Researcher: The target is a tetratricopeptide repeat protein from Vibrio.

Target sequence: DNIGSLQELGTLYTKRGEKDVGKSYYIRALNADQIRMKGNPNITNDNITAESVATYRYDDKSPVAAYSGLGVLYDVRGDHGVAQALIRKGLDIDPRNVNALVSLGYSYYMEKEYSKAAHFTQAALSIKPSDERAINNLGLIALAKDQPRQALSIFSRHMTEPEALNNVGYFLILQGKPDEAIPYLQQAIDKNPAYYELANKNLERALSIVRERQDTSKVLLQ

Starting minibinder: MTESQRELLRRAARFFLSIGDDDREFIDQLANGDESFLDDPEEQRKFFAYLNFFGDEDELEFFR

Co-folded model of the target and the binder:
């Protein structure tokens, strides 16, 4: 199966970190599928738009992972509209594809479209309730909506309480809220039965950012 | 840090920092837990987009 093999190579090389090679294989898979579907096999990295993706022919044998994987590569380069069009085409082919639902939800999260992000992330969870990516993403969405207790509850479904507290703190730092992270990280340290190296590193990171912001404020007020 | 976590950091360095196999010393330093490339919020968001599709579930334990 030439299309299936091209799709698998795209995922293999992208997973290895070789994004340009992986992208090339994904595009080759899409073009091979357009030949099979009697569409237009002229897809290149330079001519993919939301409008062109809408014209791509497909059926239930079309390469879902090529669409979804290529879409993630467009998200990484900041091209979220194209990314969403590609991932949605994958969902048109397989509406119950958990990877595609998770990726689409995260694409909306990247654009701060939190209601849409939650919708697709929850759809993934309705199919696979144990999907750790979807659980983590739902927690991230809750934190972005200033709902840290809900995020803690979500994370606790698949990790210990100290780990969930650390995870909340870690993601609060990543969302630019290191001051809010500190009490969660301290609780993680206090509640872990042994020295919690990662939580201590995260606490020092949060404290460093807060100190740095205070120093910058002093300079600006001079 | 586990060997799986080190391999994840090597993959991330190749993907996001465009560091080739010939920069082995730098990749090995990242594999020993230097996450400074994640200090940039934009790179963080791209990294998690990558993990959500291309990462294995046990690789999510890296952050807890």
């Amino acid at each position: 199966d030439n299309i299936g093999s091209l799709q698998e190579l795209g995922t293999l090389y992208t997973k290895r970190g070789e994004k340009d090679v992986g992208k090339s294989y994904y595009i080759r898979a899409l073009n091979a599928d357009q030949i099979r579907m009697k569409g237009n096999p002229n897809i290149t990295n330079d001519n993919i738009t939301a409008e062109s993706v809408a014209t791509y022919r497909y059926d239930d044998k079309s390469p879902v992972a090529a669409y979804s994987g290529l879409g993630v590569l467009y998200d990484v380069r900041g091209d979220h509209g194209v990314a969403q069009a590609l991932i949605r085409k994958g969902l048109d082919i397989d509406p119950r594809n958990v990877n595609a639902l998770v990726s689409l939800g995260y694409s909306y999260y990247m654009e701060k479209e939190y209601s849409k992000a939650a919708h697709f992330t929850q759809a993934a969870l309705s199919i696979k309730p144990s999907d750790e990516r979807a659980i983590n993403n739902l927690g991230l969405i809750a934190l972005a909506k200033d709902q840290p207790r809900q995020a803690l509850s979500i994370f606790s479904r698949h990790m210990t309480e100290p780990e969930a507290l650390n995870n909340v703190g870690y993601f609060l730092i990543l969302q630019g809220k290191p001051d809010e992270a500190i009490p969660y990280l301290q609780q993680a340290i206090d509640k872990n039965p042994a020295y919690y190296e990662l939580a201590n590193k995260n606490l020092e990171r949060a404290l460093s950012i807060v100190r740095e912001r205070q120093d910058t404020s002093k300079v600006l007020l001079q | 840090m586990t060997e799986s976590q080190r391999e994840l950091l090597r993959r991330a360095a190749r993907f996001f920092l465009s560091i080739g196999d010939d920069d082995r010393e730098f990749i090995d330093q990242l594999a020993n837990g230097d996450e400074s490339f994640l200090d940039d919020p934009e790179e963080q968001r791209k990294f998690f987009a990558y993990l959500n599709f291309f990462g294995d579930e046990d690789e999510l334990e890296f952050f807890r």

Modeller: All structures and binding effects here are computed predictions, not measurements.

Researcher: What does R64Y, at the binder's C-terminus, do?

Modeller: It ranks about level with the starting design, which remains the baseline. Arg64 forms a salt bridge with target Glu132, touches Met159 and hydrogen-bonds through its backbone to Tyr196. The tyrosine lies against target Asn136 and Phe171 instead. Elsewhere, binder Phe53 gains packing while Arg45, Lys46 and Tyr50 lose contacts, so the changes may cancel out.

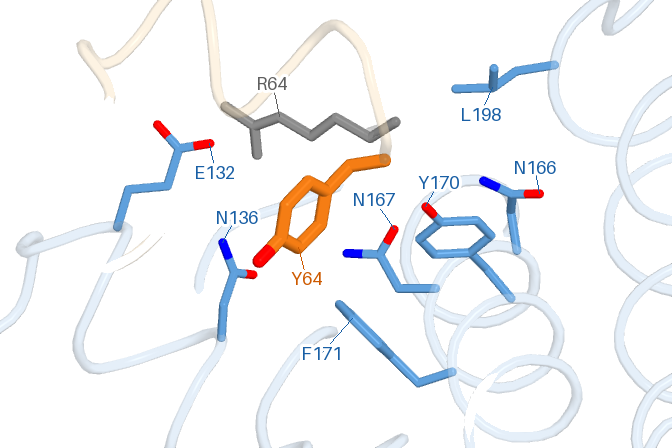
R64Y is shown near target Glu132, Asn136 and Phe171, with the old side chain gray, the new one orange and target residues blue. The close-ups each come from a single predicted structure, whose polar contacts are dashed; the description keeps to bonds found in a majority of the models.

Researcher: How does F15M+G33S fare?

Modeller: This candidate ranks lower. Phe15, in the binder's first helix, rests against target Gly17, Lys19, Leu73 and Val76, and its backbone hydrogen-bonds to Lys19. Binder Gly33 sits in a loop with no lasting target contact. The variant cannot be placed reliably on the target. Trading a rigid ring for flexible methionine may loosen the packing, but either edit could be responsible.

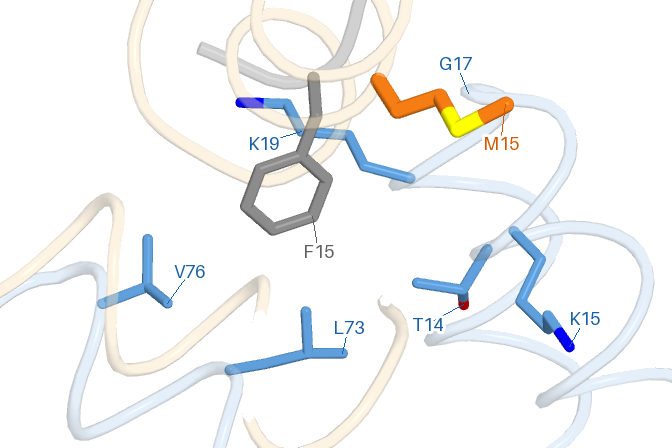
F15M is shown with target Gly17, Lys19, Leu73 and Val76.

Researcher: And F16L+D56W?

Modeller: The pair is predicted to impair binding. Binder Phe16, in the first helix, only grazes target Val76, whereas Asp56, in a binder loop, forms a salt bridge with target Lys15. Tryptophan removes that negative charge and adds bulk. That is a plausible cost, though the variant's position is uncertain and the leucine may contribute.

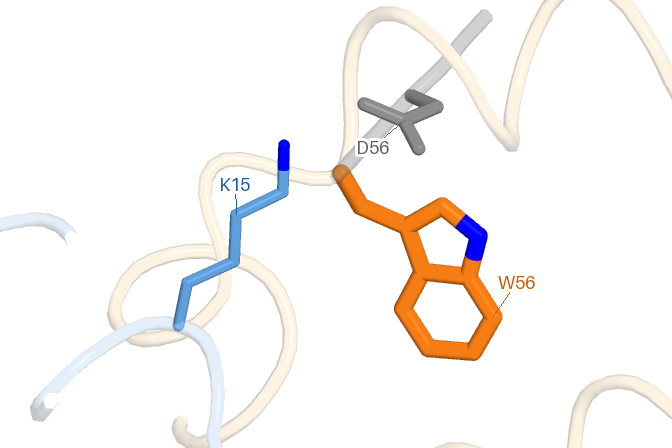
D56W appears beside target Lys15, with the variant overlaid on the earlier design's pose.

Researcher: What about F15E?

Modeller: Predicted affinity is lower, and no dependable binding arrangement emerges. Glutamate would put a charge where the ring meets the hydrophobic side chains of target Leu73 and Val76. The positive charge of nearby target Lys19 apparently does not compensate.

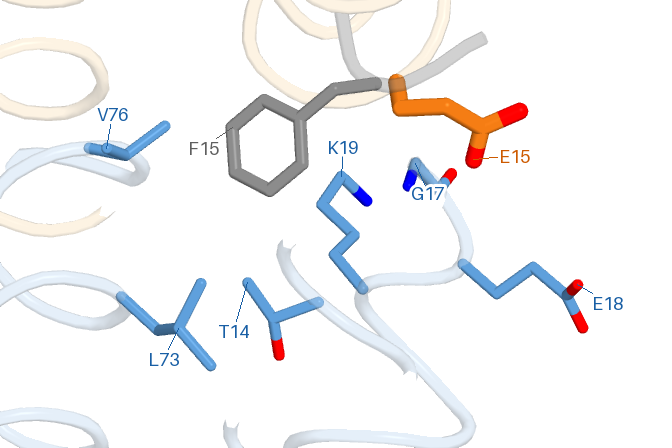
F15E is drawn among target Glu18, Lys19, Leu73 and Val76.

Researcher: What happens with F15L?

Modeller: It also underperforms in silico, with no trustworthy placement from which to read new contacts. Leucine is hydrophobic but smaller than phenylalanine and lacks its flat face, which suggests that hydrophobicity alone does not satisfy this patch.

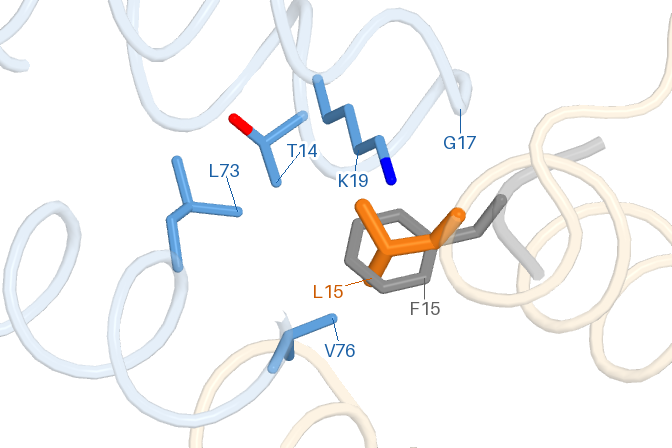
Target Thr14, Lys19, Leu73 and Val76 are shown around F15L.

Researcher: How does N52S, in the binder's fourth helix, compare?

Modeller: It ranks below the baseline. Asn52 touches target Val102, hydrogen-bonds to Asn137 and uses its backbone to bond to Arg133. The serine's contacts are unclear because the variant docks unconvincingly. Although still polar, serine may be too short to reach target Asn137 as the amide does.

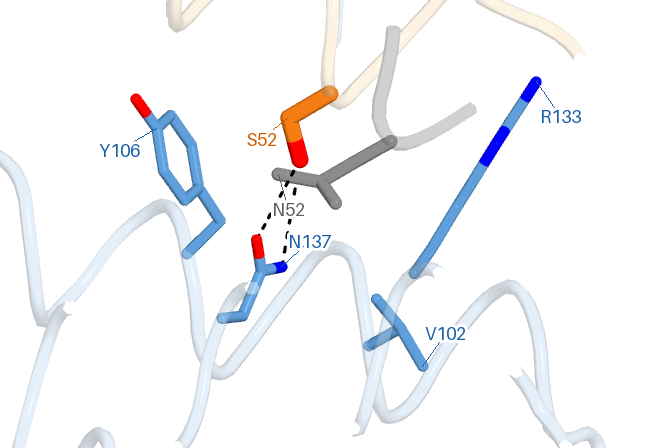
N52S is shown with target Val102, Tyr106, Arg133 and Asn137.

Researcher: And L60D, in the fifth helix?

Modeller: That edit is predicted to weaken binding. Binder Leu60 leans on target Arg133, and the variant has no well-defined position. An acid beside an arginine might seem attractive, but arginine also offers a hydrocarbon stretch for packing, which leucine probably uses better than short, charged aspartate.

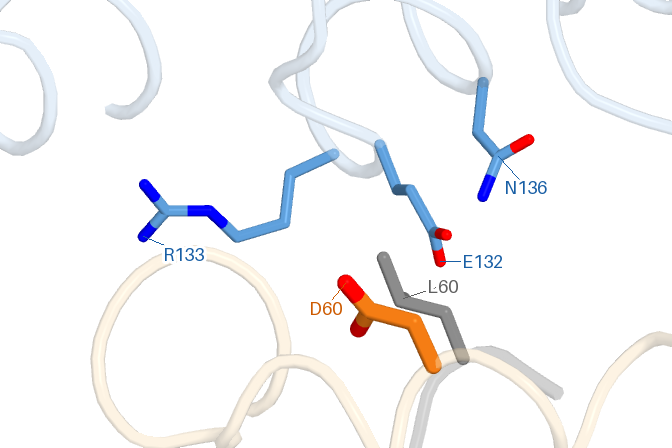
L60D appears with target Glu132, Arg133 and Asn136.

Researcher: What does R64H do?

Modeller: Predicted affinity is essentially unchanged, so the baseline stays. Histidine gives up the salt bridge to target Glu132, settles against Asn167, Tyr170 and Phe171, and hydrogen-bonds through its backbone to Asn166. In the binder's fourth helix, Asn52 and Phe53 gain contacts while Arg45, Lys46 and Ala49 lose some. As with tyrosine, the terminus seems able to exchange partners at little cost.

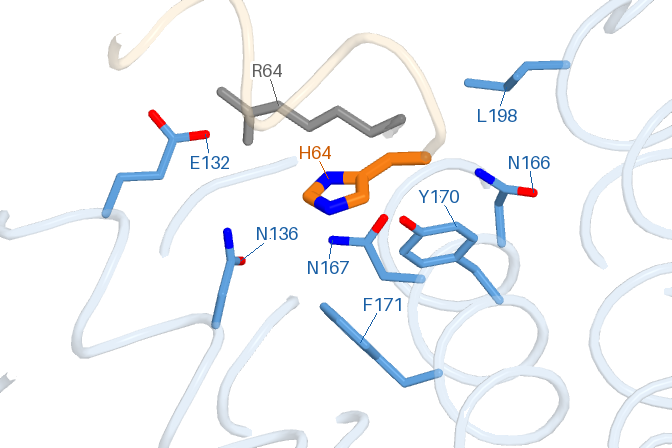
R64H is drawn near target Glu132, Asn166, Asn167, Tyr170 and Phe171.

Researcher: How about F15Y?

Modeller: It ranks lower, and its bound arrangement is unresolved. Tyrosine keeps the ring but adds a hydroxyl, which needs room and a polar partner. Taken with the other replacements, this suggests that the site prefers both the shape and the nonpolar character of phenylalanine.

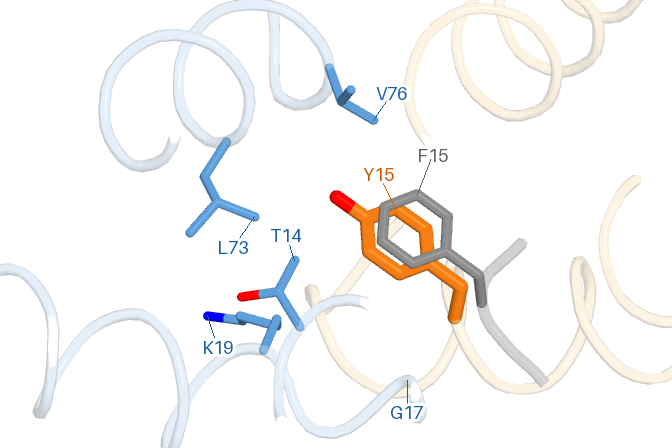
F15Y is shown beside target Gly17, Lys19, Leu73 and Val76.

Researcher: What happens with F53W, in the fourth helix?

Modeller: It ranks far higher and becomes the baseline. Phe53 touches target Ser68, Gly69, Val72 and Asn99, a mostly small or polar set. Trp53 keeps target Val72 and reaches Val76, Tyr106 and Met110, so the larger indole probably covers a more hydrophobic surface.

Its neighbours adjust too. Binder Gln44, Phe48 and Asn52 gain packing against target Tyr170, Leu140 and Arg133, respectively, while binder Arg45, Lys46 and Ala49 give up contacts.

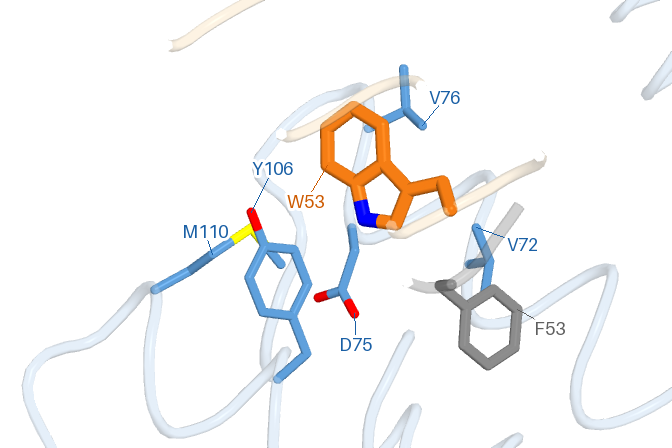
F53W is shown with target Val72, Val76, Tyr106 and Met110, the old binder overlaid on the new pose.

Researcher: From that baseline, how does F54T+R64N do?

Modeller: Predicted affinity is much lower, and the candidate cannot be positioned with confidence. Phe54, in the binder's fourth helix, nestles against target Thr14, Val72, Leu73 and Val76. Binder Arg64 pairs with target Glu132 and touches Met159 and Glu163. Since the terminus tolerates other replacements in the starting design, losing the large ring is the likelier cause, but the edits are not separated.

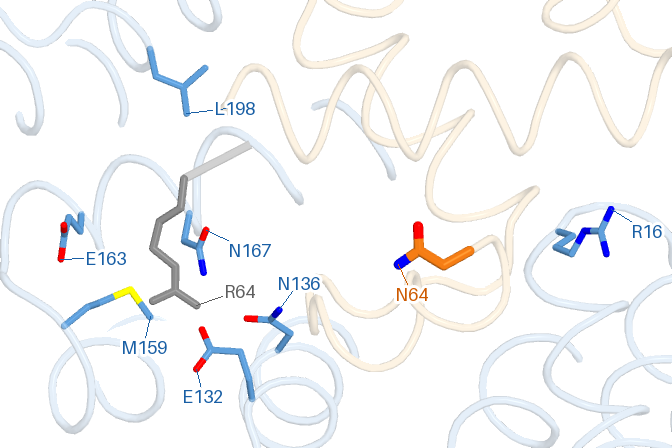
R64N appears near target Glu132, Met159 and Glu163, with the variant overlaid on the earlier design's pose.

Researcher: And W53F+F63E?

Modeller: It underperforms badly in silico and yields no reliable complex. W53F removes the indole from target Val72, Val76, Tyr106 and Met110, reversing a large predicted gain. Phe63, in the binder's terminal loop, lies against target Tyr170 and hydrogen-bonds through its backbone to Asn166. Glutamate there may add a penalty, but its share is unknown.

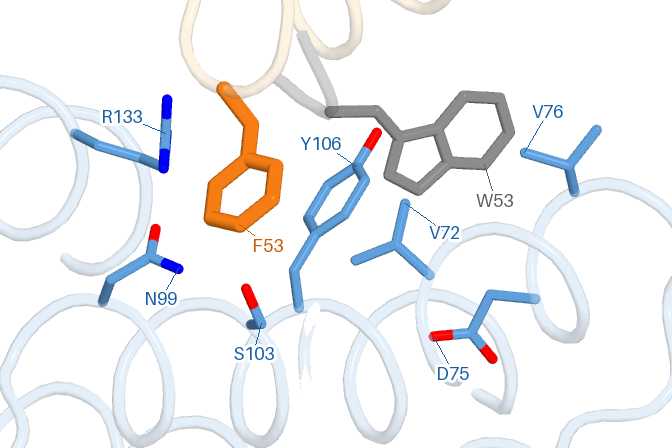
W53F is drawn with target Val72, Val76 and Tyr106, the variant superimposed on the earlier design's pose.

Researcher: What about A49S+E61S?

Modeller: Together they are predicted to improve binding, and both join the baseline. Ala49, in the binder's fourth helix, only brushes target Tyr106, whereas serine hydrogen-bonds to it with little added bulk. Binder position 61, in the fifth helix, has no persistent target contact before or after. Binder Tyr50 loses its hydrogen bond to the backbone of target Lys15. The new bond is a plausible explanation, but neither edit can be credited alone.

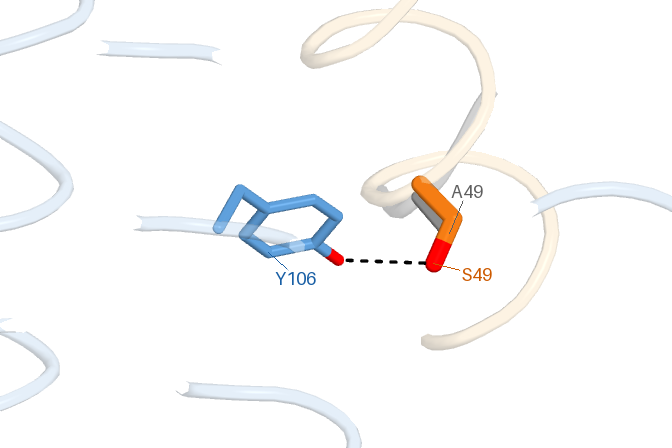
A49S is shown beside target Tyr106.

Researcher: How does R11E+E57G compare?

Modeller: This candidate ranks far lower. Arg11, in the binder's first helix, hydrogen-bonds to the backbone of target Lys15, while glutamate finds no regular partner. Glu57, in the binder's fifth helix, rests against target Glu132 and bonds to its backbone, despite the like charge of nearby Asp131. Glycine hardly reaches Glu132, and binder Leu60 loses its packing there too. Glycine may also destabilize the helix, though either edit could drive the drop.

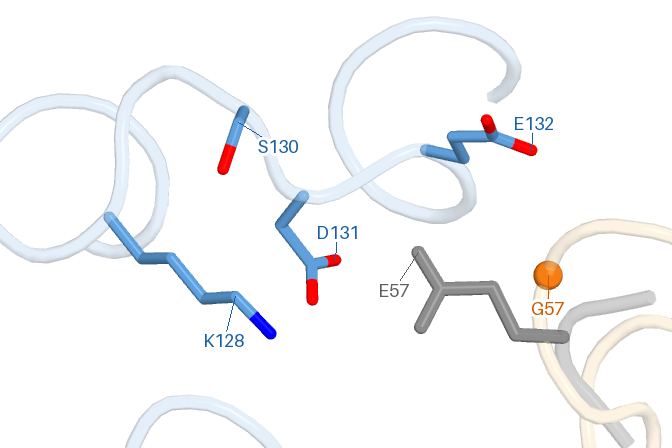
E57G appears with target Lys128, Ser130, Asp131 and Glu132.

Researcher: What does F48H, in the fourth helix, do?

Modeller: It outperforms the baseline in silico and is carried forward. Phe48 contacts target Tyr106, Leu140, Phe171 and Leu174. The smaller, more polar histidine retains only Phe171 and Leu174, while binder Arg64 gains packing against target Phe171. These contacts do not clearly explain the improvement.

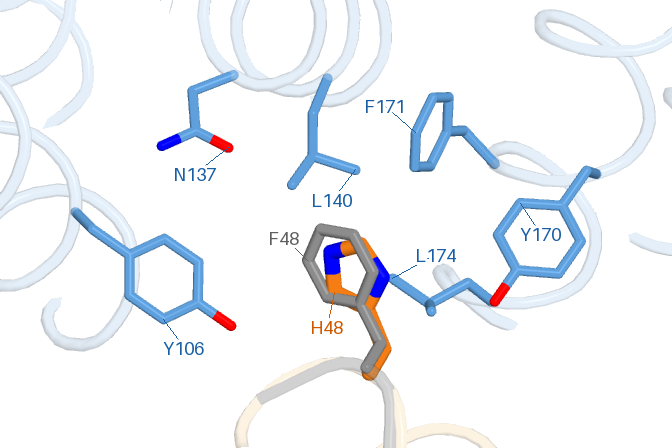
F48H is drawn among target Tyr106, Leu140, Phe171 and Leu174.

Researcher: And F63K?

Modeller: It ranks about the same, so the baseline keeps Phe63. That ring now only skims target Tyr170, Leu198 and Asn202, and lysine is similarly loose beside target Leu198, Asn202 and Arg205. Binder Glu35 loses its salt bridge to target Lys201 with no evident cost. Position 63 appears peripheral in this design.

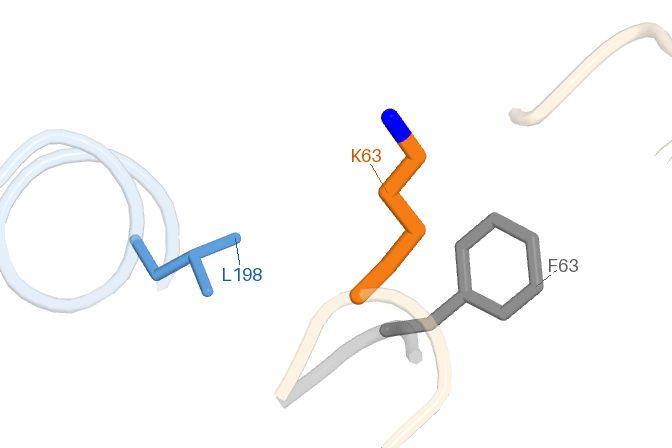
F63K is shown near target Leu198.

Researcher: Which design is best overall?

Modeller: The one carrying F48H+A49S+F53W+E61S, which ranks far higher than the start and has a confidently predicted interface.

Its sequence is: MTESQRELLRRAARFFLSIGDDDREFIDQLANGDESFLDDPEEQRKFHSYLNWFGDEDELSFFR

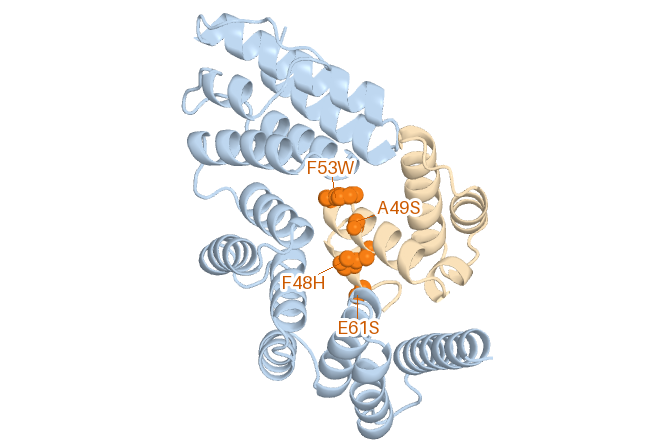
The whole final complex shows the target in pale blue and the binder in pale orange, with side chains that differ from the start as orange spheres.

Researcher: What does this target want from a binder?

Modeller: The predictions favor large aromatic side chains on the binder's fourth helix, covering the hydrophobic surface around target Val72 and Val76. Binder Trp53, the largest isolated gain, extends to target Tyr106 and Met110, with binder Phe54 alongside. From the first helix, binder Phe15 and Ile19 also meet target Val76, and phenylalanine ranks above every alternative tried at position 15.

Around that core, the predictions favor well-placed polar groups: binder Asn52 bonding to target Asn137, binder Ser49, introduced together with Ser61, bonding to target Tyr106, and binder Asp56 and Glu57 pairing with target Lys15 and Lys128, respectively. They also prefer histidine to phenylalanine at binder position 48, and leucine to aspartate at 60. Binder positions 63 and 64 tolerate the single edits tried.

They argue against putting acids at the binder's nonpolar contacts Phe15 and Leu60, or shortening Asn52. Replacing binder Arg11, Phe54, Asp56 or Glu57 also looks risky, though that evidence comes only from paired edits.